# Tuning a nanobody against YhbY

The target is YhbY, a bacterial RNA-binding protein involved in ribosome assembly: MSKAQRAHLRKLANPLKPTVMVGKQGLTEQLMAKIEQELTAHELIKVRLLEYKDQKDALAATMVAESGAALVGIIGHVITLYRPRPAEEG

The starting binder is a 118-residue nanobody: EVQLVESGGGLVQPGRSLTLSCAASGFPVIFYRMGWYRQAPGKQRELVAAILGGRIDYADSVKGRFTISRDNAKNSIYLQMNSLRPEDTALYYCARISMLRRDEATVWGQGTQVTVSS

Computed backbone of the complex, before any changes:
Amino acid sequence: MSKAQRAHLRKLANPLKPTVMVGKQGLTEQLMAKIEQELTAHELIKVRLLEYKDQKDALAATMVAESGAALVGIIGHVITLYRPRPAEEG
Amino acid sequence: EVQLVESGGGLVQPGRSLTLSCAASGFPVIFYRMGWYRQAPGKQRELVAAILGGRIDYADSVKGRFTISRDNAKNSIYLQMNSLRPEDTALYYCARISMLRRDEATVWGQGTQVTVSS
């Protein structure tokens, strides 16, 4: 992901509300399924940390590894992920 | 580099116990589904035990005899194997398991041999 693309995605993400919350149970299969569902539906999503705030980099890395999304950024306790739907030709 | 290294395998008599260890590097085990698979000669690799957060799953054949655990400070998982039987003989693999694709491992260790015989 280029620097310019990341900056553009940050602007698009500004007005979005988090639709996924990470609680005391951490990254459960149900939570990752929700992240997958949200990425498929919206491509650009926000995940809010209610717990594990001191481990946000590790959590973001896991979300990236599991979902195949790109990390747009982490602002405060909110992780922004982007996964474009495949283009028709590939 | 992402890596899993198993240890603790060996030759043991039926009814005895053995503890397998798996040290992970390149990622923290705390936020991933981790587990143990085994492959006996001529058989398909099968999931034995898995751990994600506070949730633990076991294969029916080992339930009550095997215990999986995780030590986040050592970035490791363990398999305590009690009441070992000859049919537990296999190459045991540590794995990082997909949370999205049921029981699909995304990272494998090289395996540690467990042999249970008289």

The site is mostly helical. One stretch of the target runs from Leu27 and Thr28 through Glu29, Met32, Ala33 and Glu36. Another supplies Tyr52, Gln55, Ala58, Leu59, Ala61, Thr62, Ala65 and Glu66. Numbering is sequential along each chain and follows no antibody scheme.

At the start, the binder's CDR1 loop lays Phe31 and Tyr32 on the second stretch, while its Arg33 pairs with target Glu29. CDR2 meets the first stretch through Leu52 and Arg55, and CDR3 covers target Met32 with Met99 and Leu100.

Every structure and outcome here is a computed prediction, not an experimental measurement. Each mutant is built on the current lead, the best design so far, and its mutations carry forward only if it does better.

## F31Y, R33E and L52F

Problem: How should F31Y, R33E and L52F affect binding relative to the starting design?

Solution: Binding is predicted to be greatly impaired, and no reliable pose emerges. Binder Arg33 forms a salt bridge with target Glu29, so a glutamate there plausibly turns attraction into repulsion. The larger side chains replacing binder Phe31 and Leu52 may also disturb packing.

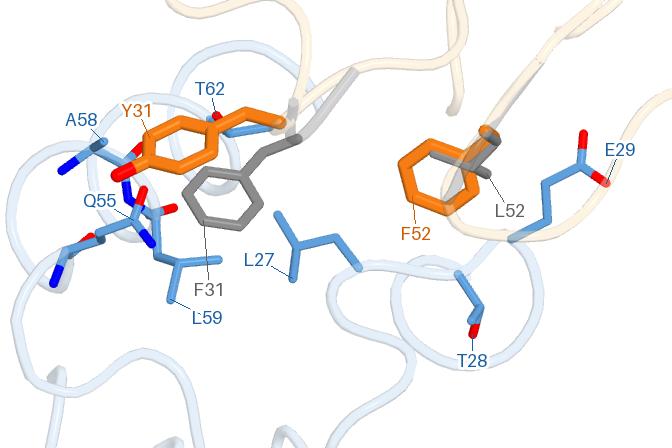
F31Y and L52F laid onto the earlier design's pose near target Thr28, Glu29 and Leu59, with old side chains gray, new ones orange and target residues blue. Throughout, dashed lines are the polar contacts of just the one model drawn; the text counts only contacts that most of the models share.

## F31M and R55M

Problem: Could F31M and R55M boost affinity?

Solution: No, predicted binding drops sharply. Binder Phe31 rests against target Tyr52, Gln55, Ala58, Leu59 and Thr62, while binder Arg55 pairs with target Glu29. Methionine supplies neither a ring nor a charge, which may be why the mutant cannot be placed with confidence.

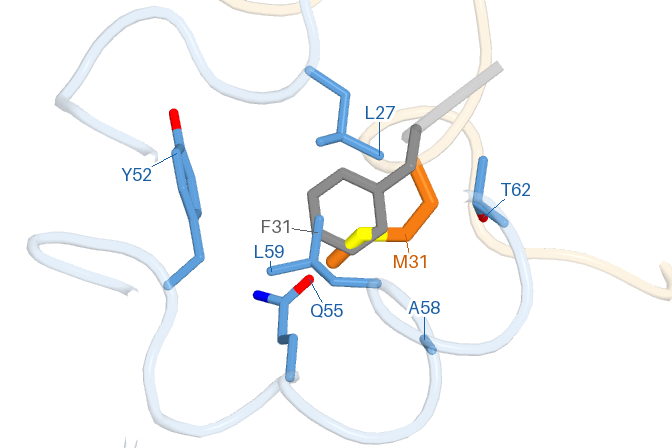
F31M beside target Tyr52, Ala58 and Leu59.

## F31V, L52G and T106D

Problem: How does binding shift, if at all, with F31V, L52G and T106D?

Solution: It is predicted to shift far downward, leaving the pose uncertain. Valine shrinks binder Phe31, and glycine removes the side chain lying on target Thr28 and Glu29. Lost packing is a likelier cause than the change at binder Thr106, which has no stable contact.

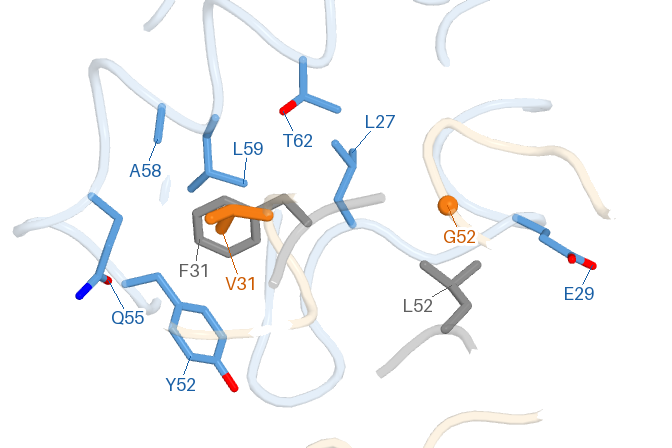
F31V and L52G near target Glu29, Tyr52 and Leu59.

## I30Q and M99I

Problem: Would I30Q and M99I make a stronger or weaker binder?

Solution: Stronger, by prediction, and this mutant becomes the current lead. Binder Ile99 keeps methionine's contacts with target Glu29, Met32 and Glu66, including a backbone hydrogen bond to Glu66. Binder Gln30 only grazes target Tyr52 and Gln55.

Nearby, binder Arg33 and Arg102 gain packing against target Glu29, and binder Leu100 reaches target Ala33. The shorter, less flexible isoleucine may let its neighbours settle closer, though either mutation could be responsible.

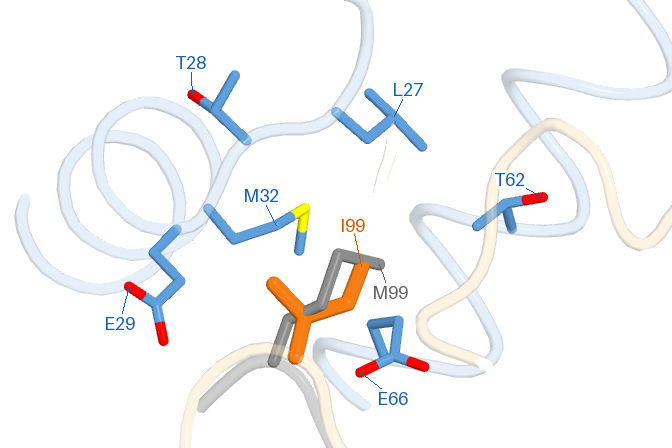
M99I among target Glu29, Met32 and Glu66.

## S98P and L100F

Problem: Consider S98P and L100F. Do they raise, lower or preserve binding?

Solution: They lower predicted binding. Binder Phe100 keeps leucine's contacts with target Met32 and Ala33 and adds Glu36, but binder Arg102 loses its packing against target Glu29. Proline, like serine, only brushes target Glu66. A stiffer loop or bulkier side chain may cost more than the added contact returns.

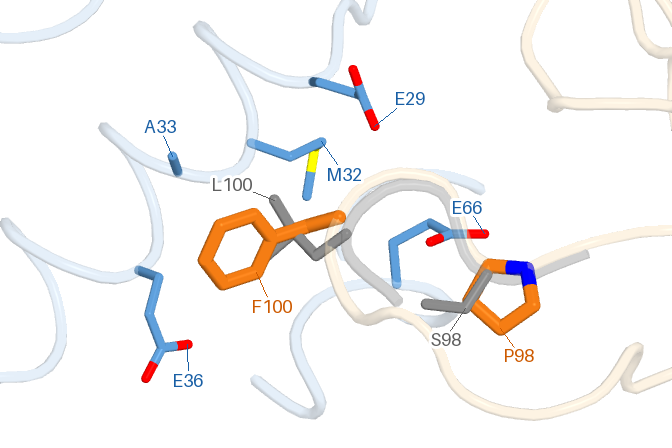
L100F and S98P near target Met32, Glu36 and Glu66.

## F31Y and L52F

Problem: What is the expected outcome of F31Y and L52F relative to the current lead?

Solution: Binding is expected to be much poorer, with no dependable pose even though binder Arg33 is intact. The added hydroxyl may fit badly around target Leu59, or the ring replacing binder Leu52 may crowd target Thr28.

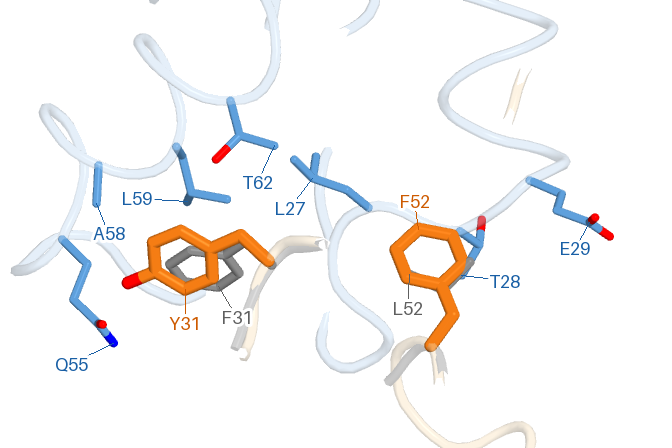
F31Y and L52F laid onto the earlier design's pose near target Thr28, Leu59 and Thr62.

## P28D, D57K and S98R

Problem: Could P28D, D57K and S98R strengthen binding?

Solution: Yes, predicted binding improves, and all three join the current lead. Where serine only brushes target Glu66, binder Arg98 forms a salt bridge with it and a hydrogen bond to its backbone. Binder Asp28 sits against target Ala58, which proline merely grazes, and binder Gln30 gains a hydrogen bond to target Gln55.

Binder Leu100 takes over from Arg102 in packing against target Glu29, while binder position 57 makes no lasting contact. Pairing a long, positive side chain with a glutamate is an appealing explanation, but no mutant isolates it.

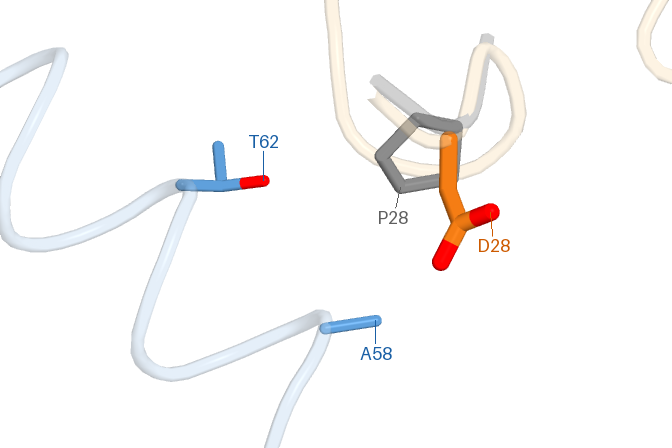
P28D beside target Ala58 and Thr62.

## D28L and I99Y

Problem: Which way, if any, does binding move with D28L and I99Y?

Solution: The prediction moves steeply down. Binder Leu28 still meets target Ala58, but binder Tyr99 trades target Glu29 for Leu27 and Thr28. Binder Arg33 and Leu100 lose packing against target Glu29, and binder Arg98 loses its salt bridge. The large ring may be displacing its neighbours.

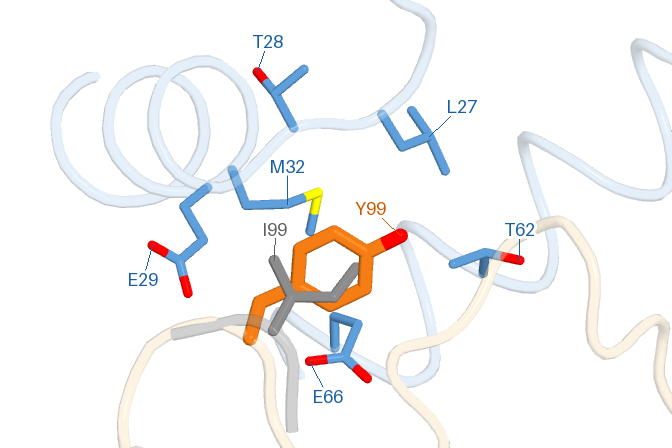
I99Y among target Leu27, Thr28, Met32 and Glu66.

## Q30Y, F31Y and I97F

Problem: With Q30Y, F31Y and I97F, is the binder stronger or weaker?

Solution: It is predicted to be far weaker, with no trustworthy pose. The mutations replace the glutamine bonded to target Gln55, alter the closely packed binder Phe31 and add bulk near target Glu66. Every mutant so far with F31Y fares badly, making it a suspect.

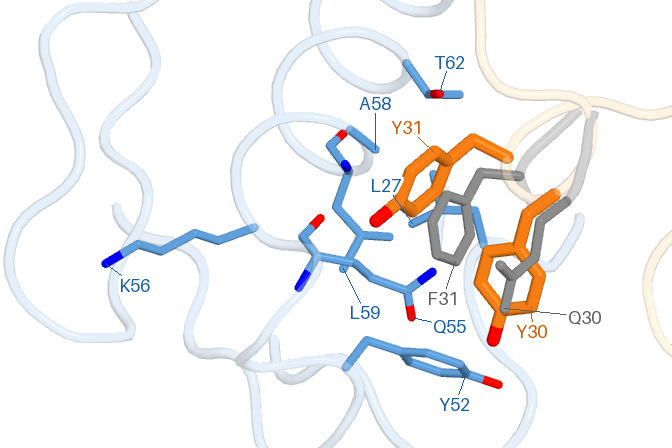
F31Y and Q30Y laid onto the earlier design's pose near target Tyr52, Gln55 and Leu59.

## R55K, R102P and A105V

Problem: Do R55K, R102P and A105V raise, lower or preserve binding?

Solution: They raise predicted binding and enter the current lead. Binder positions 55 and 105 have no stable contact in either design, and Pro102 gives up arginine's salt bridge with target Glu29. Binder Arg98 gains a hydrogen bond to the backbone of target Ala65. These contacts do not readily explain the gain, though proline might steady CDR3 in a useful shape.

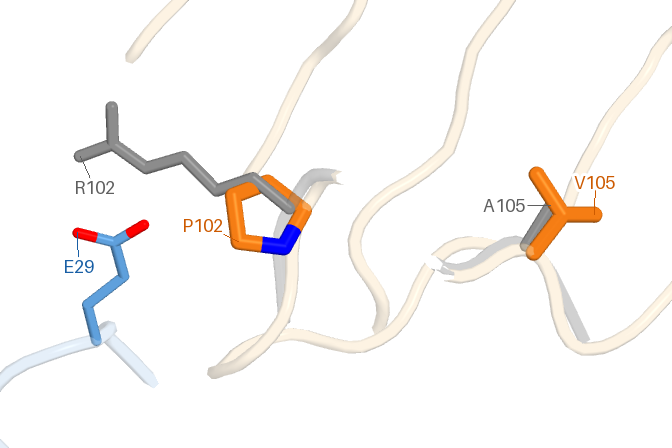
R102P and A105V with target Glu29.

## F31L and R98K

Problem: How should the F31L, R98K mutant compare with the current lead?

Solution: Its predicted binding is much worse. Binder Leu31 keeps target Ala58, Leu59 and Thr62 but misses Tyr52 and Gln55, suggesting that a smaller hydrophobic group cannot span this patch. Binder Lys98 bonds to the backbone of target Glu66 instead of Ala65, and binder Asp28 slips off target Ala58.

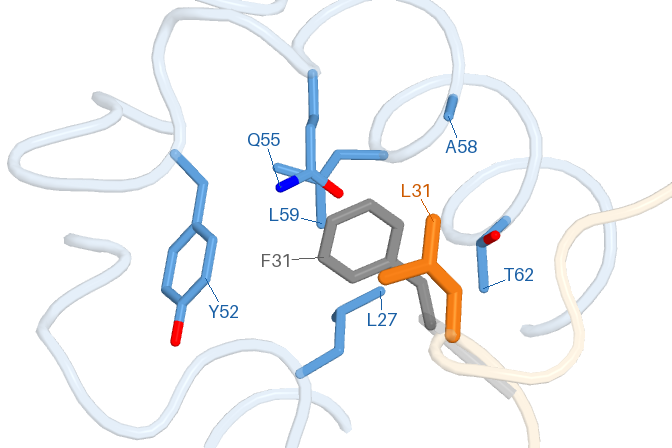
F31L beside target Tyr52, Gln55 and Leu59.

## D28P, R98S and I99F

Problem: Could D28P, R98S and I99F improve affinity?

Solution: No, computed binding falls heavily, and the pose is unresolved. Two reversions remove the binder side chains contacting target Ala58 and Ala65. Phenylalanine at binder position 99 may, like tyrosine, be too bulky beside target Met32.

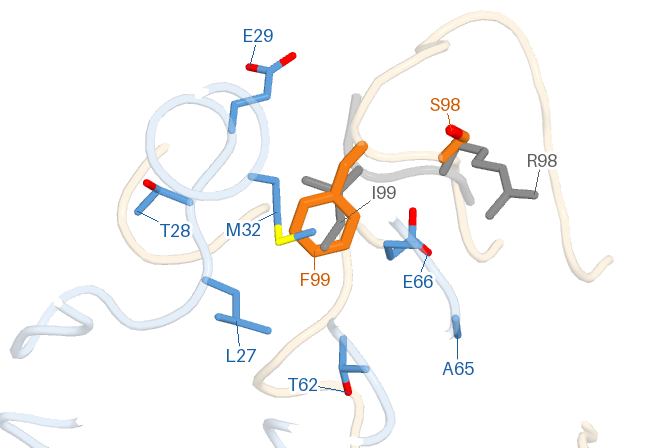
I99F and R98S near target Met32, Ala65 and Glu66.

## Y32H, R33Y and L100Y

Problem: How does binding respond to Y32H, R33Y and L100Y?

Solution: It is predicted to drop a long way. Binder His32 and Tyr100 make new hydrogen bonds to target Thr62 and Glu36, respectively. However, the histidine loses packing against target Ala65 and Glu66, and R33Y removes the salt bridge to target Glu29. The new bonds apparently cannot cover the losses.

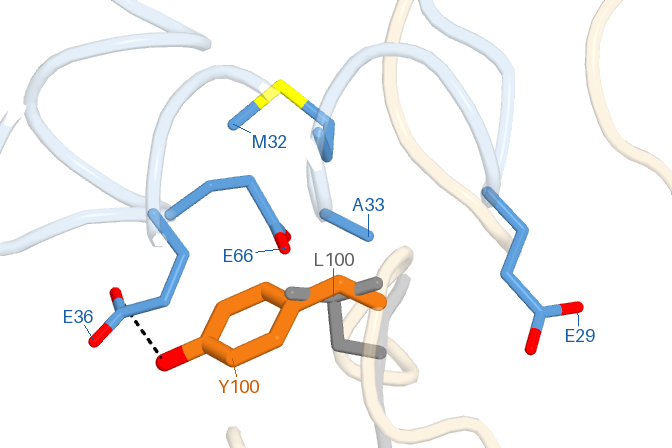
L100Y beside target Met32, Ala33 and Glu36.

## F31G, I97L and L100I

Problem: Would F31G, I97L and L100I give a stronger or weaker binder?

Solution: Much weaker, by prediction, with no convincing pose. Glycine deletes the ring spanning target Tyr52 to Thr62, probably the largest loss. The subtler changes near target Glu66 and Met32 cannot be judged separately.

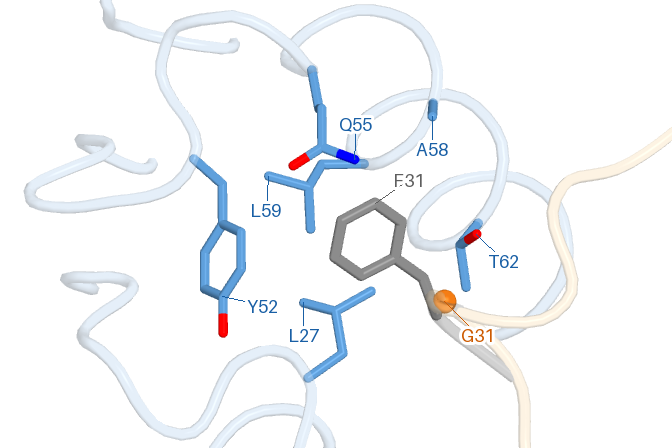
F31G laid onto the earlier design's pose near target Tyr52, Leu59 and Thr62.

## D28P, F31K and Y32F

Problem: Consider D28P, F31K and Y32F. Does binding rise, fall or hold?

Solution: Predicted binding falls sharply, and the binder has no clear placement. Lysine puts a charge where a ring covers target Ala58 and Leu59, and burying charge is usually costly. Losing binder Asp28 and the Tyr32 hydroxyl may contribute too.

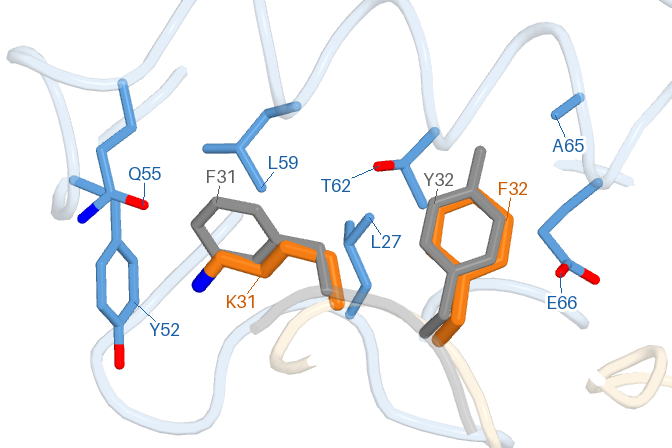
F31K and Y32F near target Leu59, Thr62 and Ala65.

## Q30L, R33Y and L100I

Problem: What should we expect from Q30L, R33Y and L100I?

Solution: Predicted binding is severely impaired. Binder Leu30 cannot keep the hydrogen bond to target Gln55, and binder Tyr33 loses hold of target Glu29. Binder Ile100 retains target Met32 but drops Glu29 and Ala33, perhaps because isoleucine branches closer to the backbone than leucine.

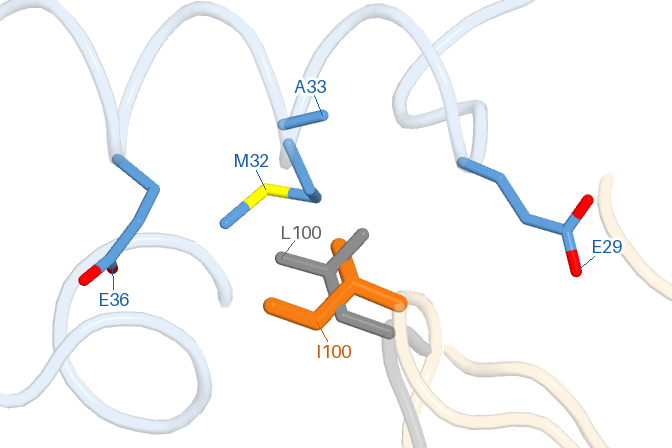
L100I beside target Glu29, Met32 and Ala33.

## Y32R, L52I and I97T

Problem: Could Y32R, L52I and I97T boost binding?

Solution: No, modelled binding is far weaker. Binder Arg32 hydrogen-bonds to target Thr62 but gives up Ala65 and Glu66. Binder Ile52 meets target Leu27 instead of Thr28, while binder Thr97 remains marginal. A new backbone bond between binder Gly54 and target Gln25, alongside lost packing by binder Asp28 and Arg33, suggests a shifted, poorer fit.

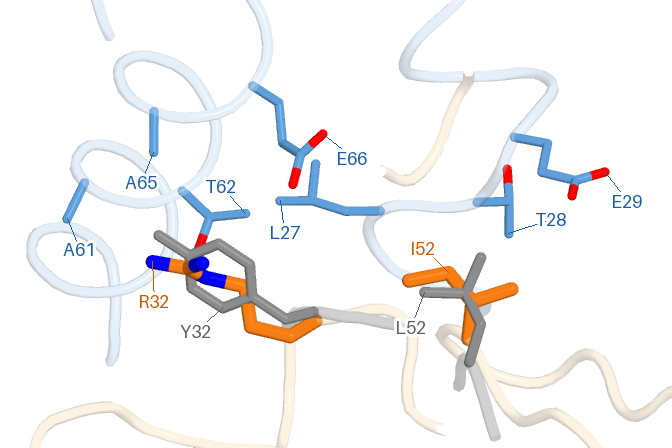
Y32R and L52I near target Leu27, Thr28 and Thr62.

## Y32R and R33Y

Problem: How does binding shift, if at all, with Y32R and R33Y?

Solution: The predicted shift is strongly downward. Binder Arg32 again bonds to target Thr62 without covering Ala65 or Glu66, and binder Tyr33 only skims target Glu29. The swap preserves overall charge, so placement appears to be what matters.

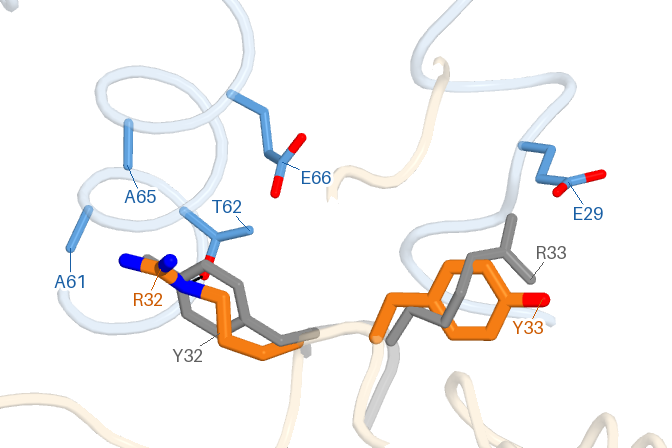
Y32R and R33Y near target Glu29, Thr62 and Glu66.

## Y32F and R33G

Problem: Do Y32F and R33G make the binder stronger or weaker?

Solution: Far weaker, according to the prediction. Binder Phe32 keeps target Thr62 and Ala65 but loses Glu66, and glycine erases the salt bridge to target Glu29. Binder Asp28's packing and Gln30's hydrogen bond also disappear, suggesting that CDR1 loosens more widely.

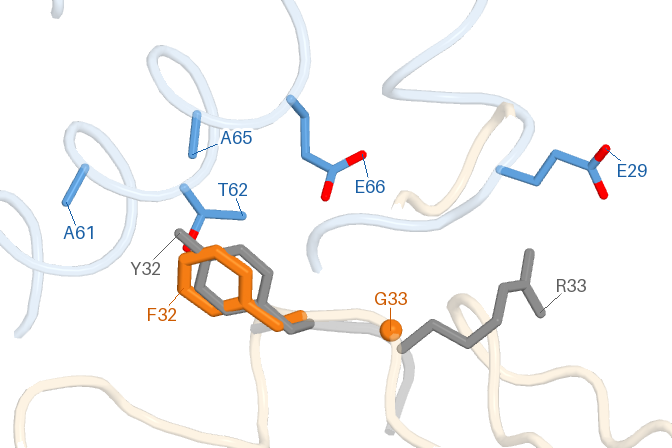
Y32F and R33G near target Glu29, Ala65 and Glu66.

## The resulting design

The best design carries P28D, I30Q, R55K, D57K, S98R, M99I, R102P and A105V. It is predicted to bind far better than the start, with a confidently modelled interface.

Its sequence is: EVQLVESGGGLVQPGRSLTLSCAASGFDVQFYRMGWYRQAPGKQRELVAAILGGKIKYADSVKGRFTISRDNAKNSIYLQMNSLRPEDTALYYCARIRILRPDEVTVWGQGTQVTVSS

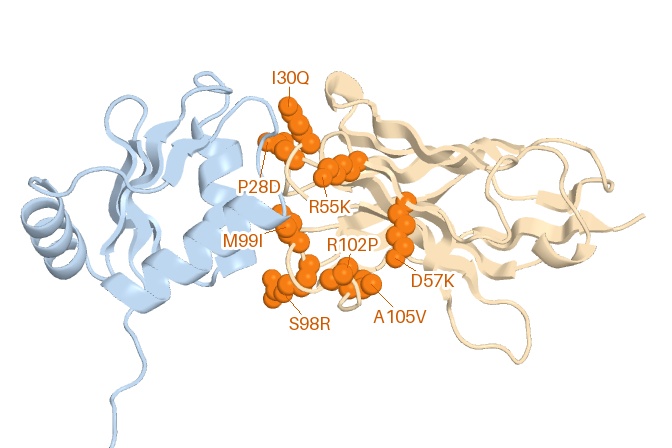
The whole final complex, with the target pale blue, the binder pale orange and side chains that differ from the start as orange spheres.

## What YhbY wants from a binder

The predictions favor three anchors in CDR1. Phe31 spreads a nonpolar ring across target Tyr52, Gln55, Ala58, Leu59 and Thr62. Binder Tyr32 covers target Thr62, Ala65 and Glu66, and binder Arg33 supplies a positive charge for target Glu29. Every mutant altering these anchors fares far worse, although none is changed alone.

Around target Thr28, Glu29, Met32 and Ala33, the predictions favor medium-sized aliphatic side chains: binder Leu52, Ile99 and Leu100. At the edges they favor polar ones, with binder Asp28, Gln30 and Arg98 meeting target Ala58, Gln55 and the Ala65 backbone, respectively. These polar residues arrive with other mutations, so their individual value is uncertain.

The predictions argue against shrinking binder Phe31 or making it more polar, replacing Tyr32, removing the charge of Arg33, and putting aromatic rings at binder positions 52, 99 or 100. They also argue against buying a new hydrogen bond at the cost of the central packing or the salt bridge from binder Arg33 to target Glu29.